User: The target is a tail assembly chaperone from Faecalicoccus.

Target sequence: MKAIELTINGEVYKLVAGFGFLREINSKAKVQLDDIKQEKKVGMTLYFASLIDGDVEALADVIDMLNKGQTPRLKRSDVEDYIVDDDTDIDALFKTVIDFLSQANVSKKAMETLRGTMDQSKANQ

Starting minibinder: NPIIIKINLEEYKSIREKFIEDMENYLKGLSEEEFEKNEKERDEFLEMALSKFREFIKKLKEAQKKQ

Predicted structure:
């Protein structure tokens, strides 16, 4: 289980990308394919895109979800206050969260696709 | 309340296939061992991958508006 730490107002908080986090973030958005009555969960992809766009609400959402179940527990209002504080290096905060999420999910998924399962996935579409 | 994007299967497959193709093309220039050892190549892949995720979502939203 991967973890990083954030220091907010002198307190150290743990961010953990565990199974509960992955389930929660992926449930935040879905593509409905109404012609075949199927759904695809795309919440992780949507939040990645929102973070790249500089969406501060998405940043607060992701930090809050990553800290769930950890001690100490961040208050959502403390995350929001930290984000809007003029002294906060907001670009560094975005990069920290984006880099943390992508190391486990995006890079590994892309590499697995290229290591010889890509033709199999296209055939099974 | 989850965000819901409603499109048909053919449009979803087309958009998803383009996304996978873009990711494949970038990684063809890197060996797995070179990728794991080289921080610069990992950072460039990360920036490219995030850009492609953004493009993927944008195309899904555009397809939804046409329906």
């Amino acid at each position: 289980m991967k973890a990083i730490e954030l220091t907010i107002n002198g307190e150290v908080y743990k961010l953990v990308a565990g199974f509960g986090f992955l389930r929660e973030i992926n449930s935040k958005a879905k593509v409905q394919l109404d012609d075949i009555k199927q759904e695809k969960k795309v919440g992780m992809t949507l939040y990645f895109a929102s973070l790249i766009d500089g969406d501060v609400e998405a940043l607060a959402d992701v930090i809050d979800m990553l800290n769930k179940g950890q001690t100490p527990r961040l208050k959502r209002s403390d995350v929001e206050d930290y984000i809007v504080d003029d002294d906060t290096d907001i670009d560094a905060l975005f990069k920290t969260v984006i880099d943390f999420l992508s190391q486990a999910n995006v890079s590994k998924k892309a590499m697995e696709t290229l290591r010889g399962t890509m033709d199999q996935s296209k055939a099974n579409q | 309340n989850p965000i819901i994007i409603k499109i048909n299967l053919e449009e979803y497959k087309s958009i998803r296939e383009k996304f996978i193709e873009d990711m494949e093309n970038y990684l063809k220039g890197l060996s797995e061992e070179e990728f794991e050892k080289n921080e610069k190549e990992r950072d460039e892949f990360l920036e490219m991958a995030l850009s492609k995720f953004r493009e993927f979502i944008k195309k899904l939203k555009e397809a939804q508006k046409k329906q």

All structures and outcomes here come from computed predictions, not from measurements.

What is your verdict on the binder edits E10D/L27E/E32K/L46Q?

Reply: Neutral; predicted binding is flat. Neither design can be placed reliably on the target, so there are no contacts to compare. The starting design remains the parent, the best so far and the base for the next step.

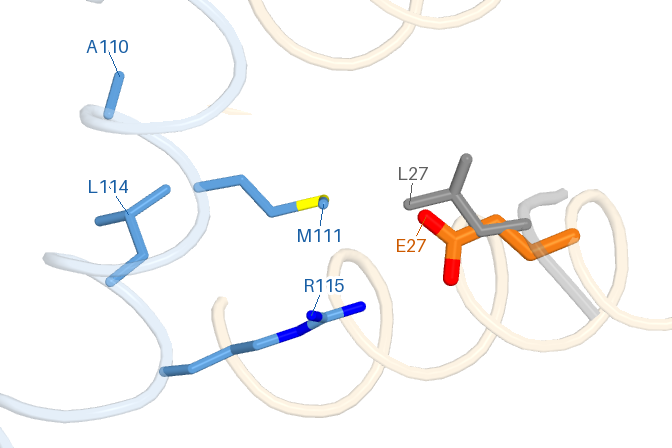
L27E near target Ala110, Met111, Leu114 and Arg115, with the old side chain gray, the new one orange and target residues blue. The close-ups each come from a single predicted structure, whose polar contacts are dashed; the discussion ignores those that don't recur across predictions.

User: Does D43S/L50G make a better or a worse binder?

Reply: Neither; it is predicted to stay comparable. Both edits shrink side chains in helix 3, but the binder's placement is still uncertain. The parent stays.

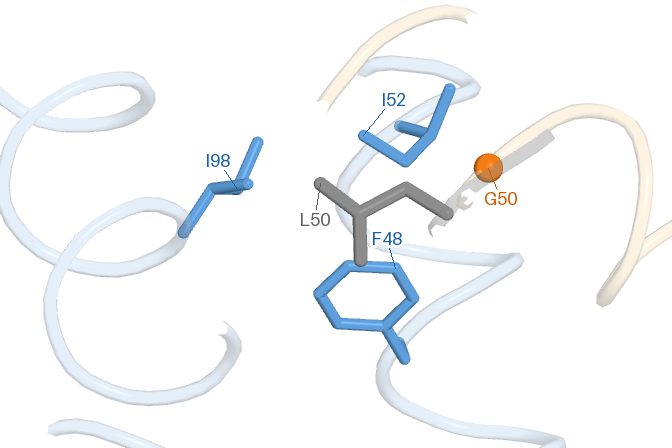
L50G with target Phe48, Ile52 and Ile98.

User: Tell me what I7L/L9A/L27Y/F53A does to affinity.

Reply: It raises predicted affinity and becomes the parent. A defined interface appears: Leu7, in the binder's strand, rests against target Val31 and forms a backbone hydrogen bond with Gln32. In helix 1, Ala9 meets target Ile36 and makes a backbone hydrogen bond to Asp35, while binder Tyr27 lies against target Met111. In helix 3, Ala53 grazes target Thr45 and Ala49. Less bulk may let the binder settle, but no single edit can take the credit.

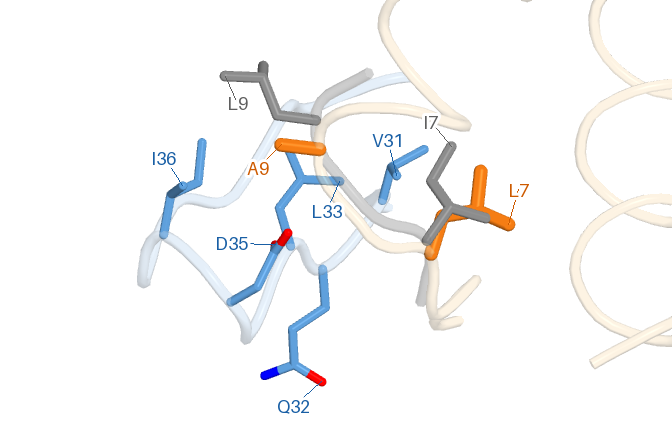
I7L and L9A with target Val31, Gln32, Leu33, Asp35 and Ile36.

User: Does the L46I variant hold onto the target as well as before?

Reply: Yes, just as well in the prediction, so the parent stays. Either isomer touches target Ser102 from helix 3, although neighbouring binder Phe45 loses target Met111.

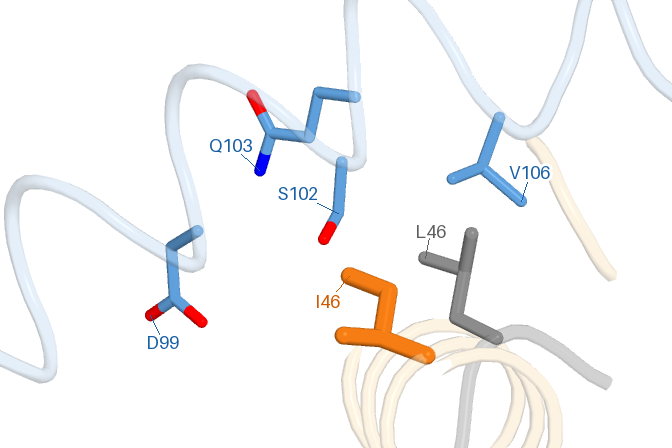
L46I with target Asp99, Ser102, Gln103 and Val106.

User: Does Y27W sacrifice binding strength?

Reply: No, predicted strength is preserved. The larger ring trades target Met111 for Ser107 and Lys108 without benefit, and the parent keeps Tyr27.

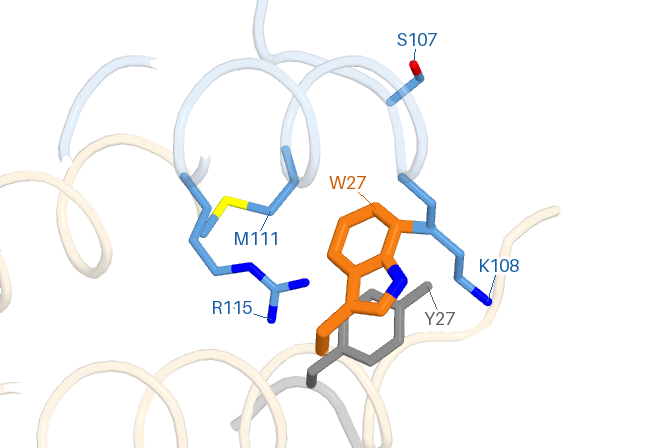
Y27W with target Ser107, Lys108, Met111 and Arg115.

User: Could A53E/K61M boost binding?

Reply: No, binding is expected to stay level. Binder Glu53 hydrogen-bonds to target Asn105 and touches Lys109, while position 61 loses its faint contact with target Leu46. Binder Tyr27 and Arg54 also leave target Met111 and Asp53, so gains and losses may cancel. Neither edit is kept.

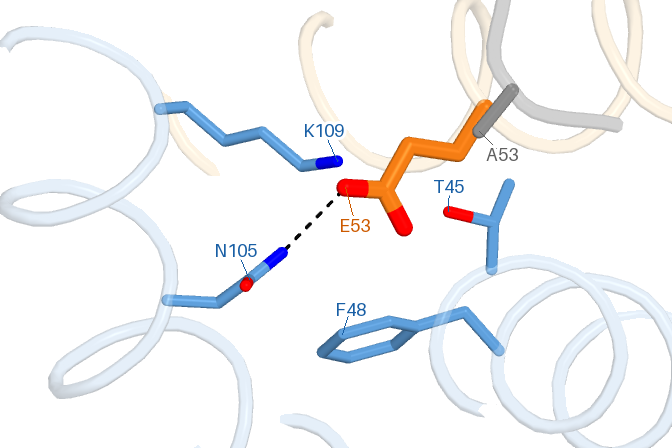
A53E with target Thr45, Phe48, Asn105 and Lys109.

User: What verdict would you give L50G alone?

Reply: Favourable; predicted binding goes up, and this becomes the parent. Binder Leu50 presses against target Phe48 and Ile52, whereas glycine only skims them and Ala49. Binder Glu39 and Asp43 gain salt bridges to target Lys95, though Asp43 also nears the like-charged target Asp99. Removing the side chain may let helix 3 sit better. The same edit brings no gain alongside D43S in the second step, so context seems to matter.

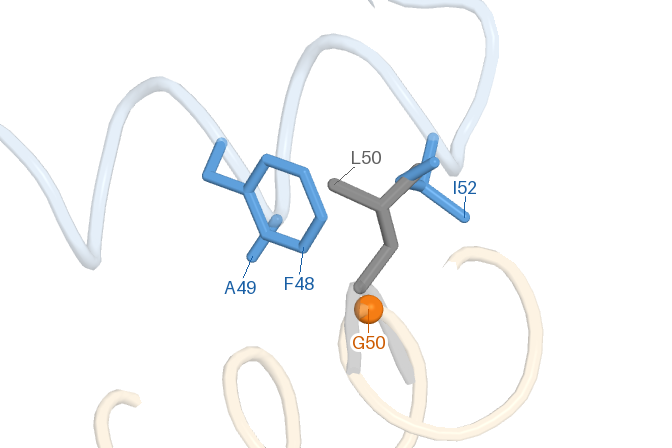
L50G with target Phe48, Ala49 and Ile52, the old binder laid onto the new pose.

User: Is the binder better or worse with Y27F?

Reply: Neither; modelled binding is comparable, and the parent stays. Binder Tyr27 touches target Arg115 in this parent, while phenylalanine finds no lasting partner, suggesting that this contact adds little.

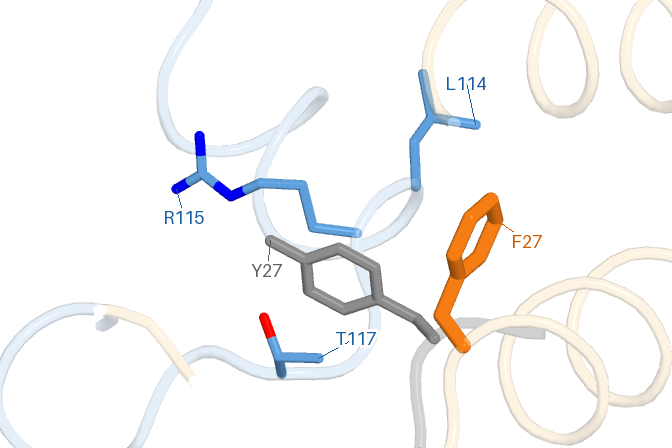
Y27F with target Leu114, Arg115 and Thr117.

User: What does N8P/M23I do to affinity?

Reply: It raises computed affinity, and both edits are kept. Binder loop position 8 still brushes target Leu33 and Asp35, while position 23 in helix 1 moves from target Leu114 and Arg115 to Met111. Binder Ala9 gains target Leu33, binder Phe19 swaps target Leu114 for Thr45, and binder Tyr27 hydrogen-bonds to the backbone of target Ser107. Proline may stiffen the loop and isoleucine may improve the hydrophobic fit, but their effects cannot be separated.

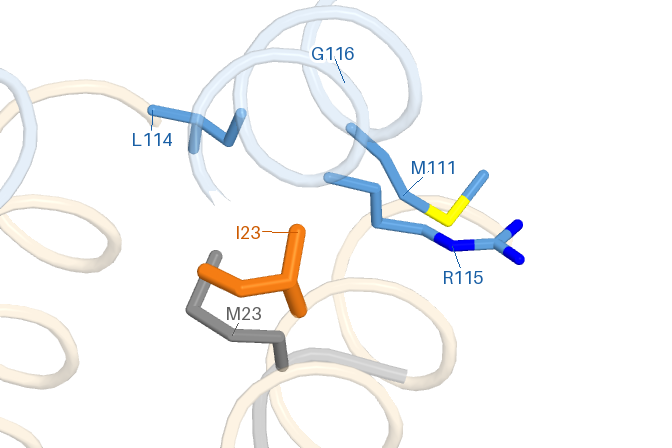
M23I with target Met111, Leu114, Arg115 and Gly116.

User: Does the F35T/L46E variant hold on as well as the parent?

Reply: No, it is predicted to hold on far less well and is dropped. In helix 2, Phe35 covers target Val106 and Ser107, which threonine fails to do. Binder position 46 gives up target Phe48 and Ser102 for a salt bridge with Lys95, and binder Tyr27 loses its hydrogen bonds to the target backbone. A charge pair apparently cannot replace the lost packing, though either edit could be responsible.

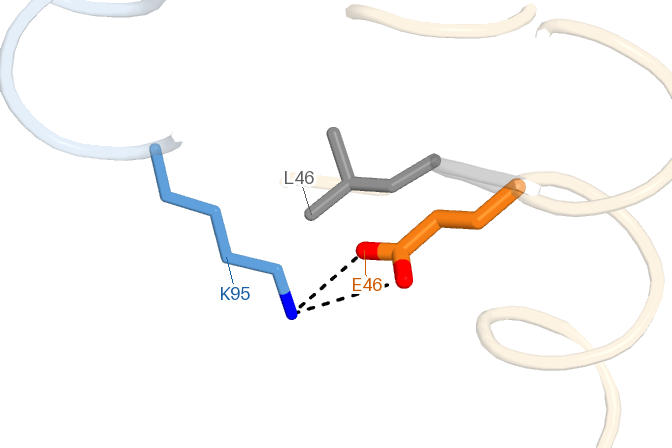
L46E with target Lys95, the old binder laid onto the new pose.

User: Does E32K/E39D cost binding strength?

Reply: No, modelled strength is preserved, and the parent stays. Binder position 32 loses target Lys108, and the shorter Asp39 loses the salt bridge to target Lys95. Both contacts look dispensable, although binder Phe19 gaining target Leu114 may compensate.

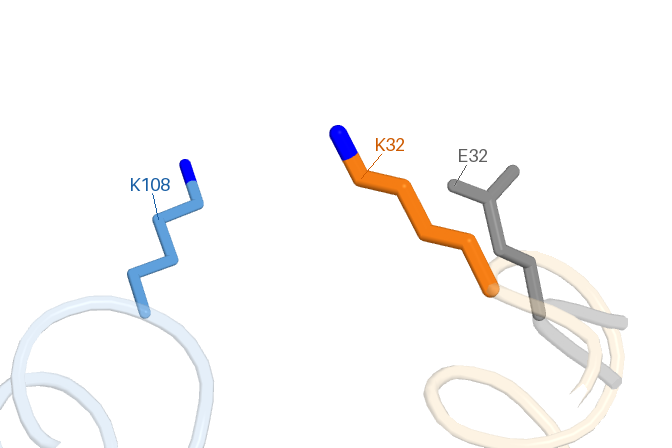
E32K with target Lys108.

User: Could E32K/A53R strengthen binding?

Reply: No, it sharply reduces predicted binding and is discarded. Binder Ala53 sits against target Ala49, whereas arginine lies on target Thr45 and Phe48. The binder shifts: its Ile23 and Glu24 lose target Met111, and position 32 moves from target Lys108 to Arg115. Since E32K is tolerated in the previous step, arginine is the likelier cause. Glutamate is tolerated at 53 in an earlier parent, so arginine's length or positive charge may be the problem.

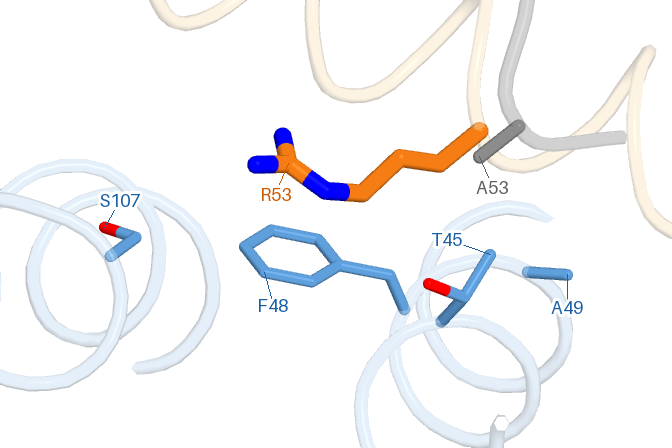
A53R with target Thr45, Phe48, Ala49 and Ser107.

User: How would you judge E39D alone?

Reply: Neutral; predicted binding is flat, and the parent keeps Glu39. The salt bridge to target Lys95 disappears again, perhaps cheaply because binder Asp43 pairs with the same lysine.

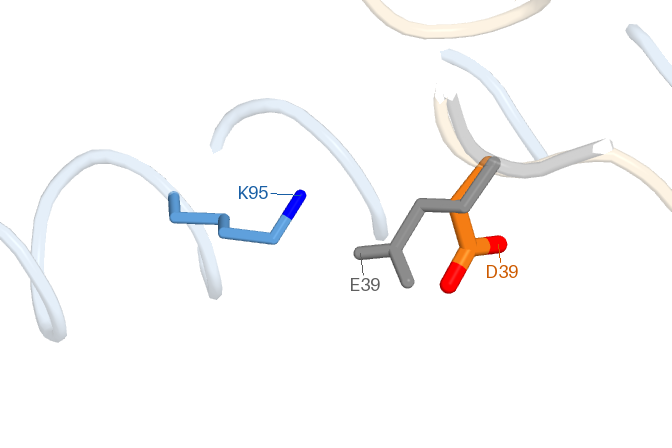
E39D with target Lys95.

User: Does D43E/A49T give a better or a worse binder?

Reply: A worse one by prediction, so it is dropped. Binder Glu43 retains the salt bridge to target Lys95, but binder Thr49 meets target Phe48 more loosely than alanine does. Binder Phe19 and Tyr27 lose contacts too. A polar hydroxyl may suit this aromatic patch poorly, though neither edit is isolated.

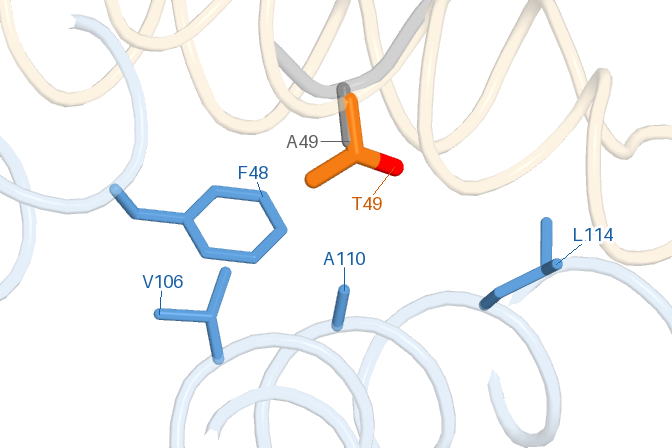
A49T with target Phe48, Val106, Ala110 and Leu114.

User: Tell me how K58D affects affinity.

Reply: It raises predicted affinity and joins the parent. Neither side chain at this helix 3 position steadily touches the target, so direct contacts do not explain the gain. Elsewhere, binder Tyr27, Phe35 and Glu36 pick up target Met111, Ala110 and Val106, respectively.

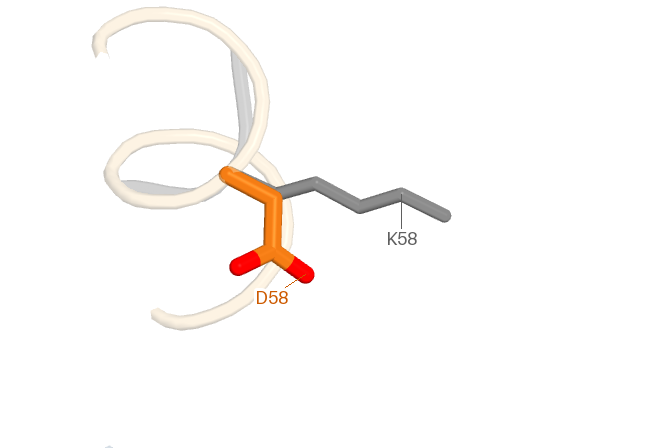
K58D, with no target residue close enough to draw.

User: Does the E36A variant grip the target as well as before?

Reply: Yes, just as well in the model. Trimming this helix 2 side chain removes its contact with target Val106, and helix 1 loses some packing on target Met111 and Leu114, without evident cost. The parent stays.

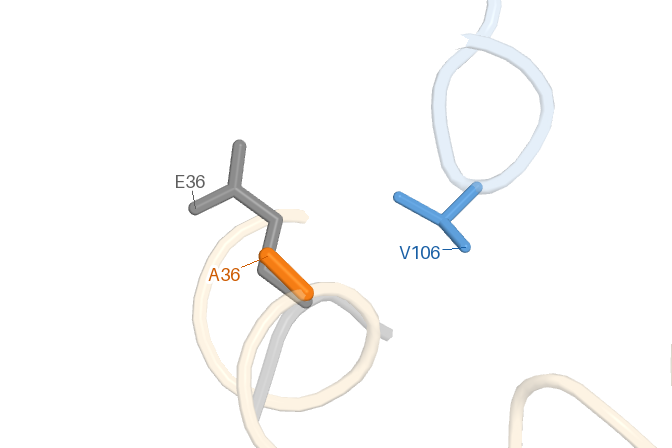
E36A with target Val106.

User: Does I20Q/E36A/E44K/A49V sacrifice strength?

Reply: No, predicted strength holds, and the parent is unchanged. Binder Gln20 grazes target Arg115, position 36 again loses target Val106, and position 44 stays off the interface. Binder Val49 keeps the packing against target Phe48. Valine resembles threonine in shape, so bulk alone probably does not explain the D43E/A49T result.

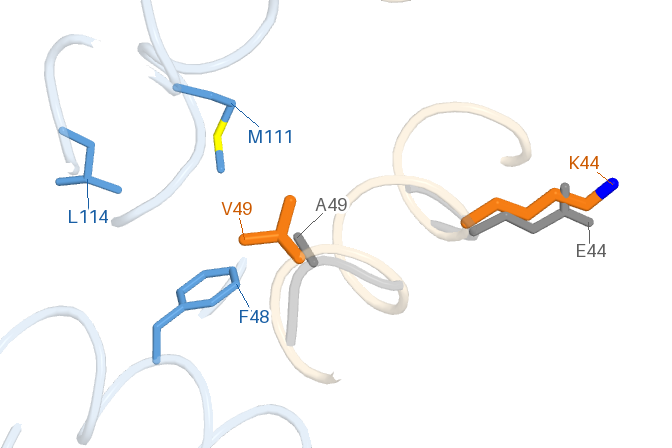
A49V and E44K with target Phe48, Met111 and Leu114.

User: Could R16H/E24A improve binding?

Reply: No, computed binding stays level, and neither edit is kept. In helix 1, His16 loses arginine's contact with target Met118 but also avoids the nearby positive charge of target Lys122, possibly an even trade. Binder position 24 exchanges target Met111 for a light touch on Leu114.

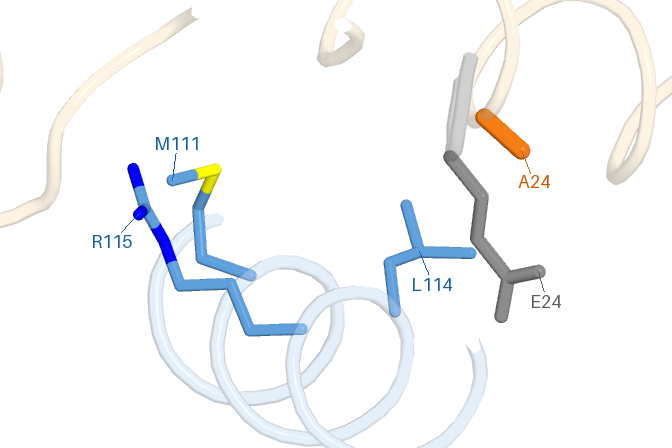
E24A with target Met111, Leu114 and Arg115.

User: Which design is best overall?

Reply: The one carrying I7L/N8P/L9A/M23I/L27Y/L50G/F53A/K58D. It has a confidently modelled interface and is predicted to bind far better than the start.

Final sequence: NPIIIKLPAEEYKSIREKFIEDIENYYKGLSEEEFEKNEKERDEFLEMAGSKAREFIDKLKEAQKKQ

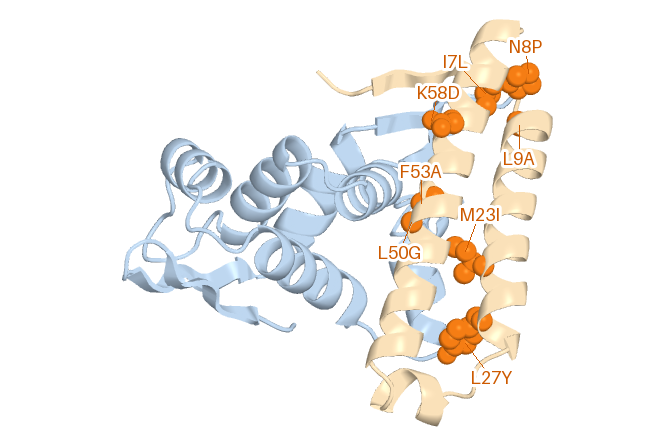
The final complex, with the target pale blue, the binder pale orange and side chains that differ from the start as orange spheres.

User: What does this target want from a binder?

Reply: The predictions favour a binder strand whose Ile3, Ile5 and Leu7 pair with the backbone of target Lys28, Lys30 and Gln32, followed by Pro8 and a small Ala9. They also favour hydrophobic cover for the target's helices and adjoining loops: binder Phe19 and Phe56 on target Thr45 and Met118, binder Ile23 on target Met111 and Leu114, binder Phe35 on target Val106, and nonpolar binder residues 46 and 49 on target Phe48.

Glycine at binder position 50 and aspartate at 58 each help as single edits. Alanine suffices at 53, and tyrosine, tryptophan and phenylalanine fare alike at 27. Acidic residues at 39 and 43 pair with target Lys95, though the bridge from 39 appears optional.

The predictions disfavour polar replacements at 35 and 46 together, the D43E/A49T pair, and probably arginine at 53.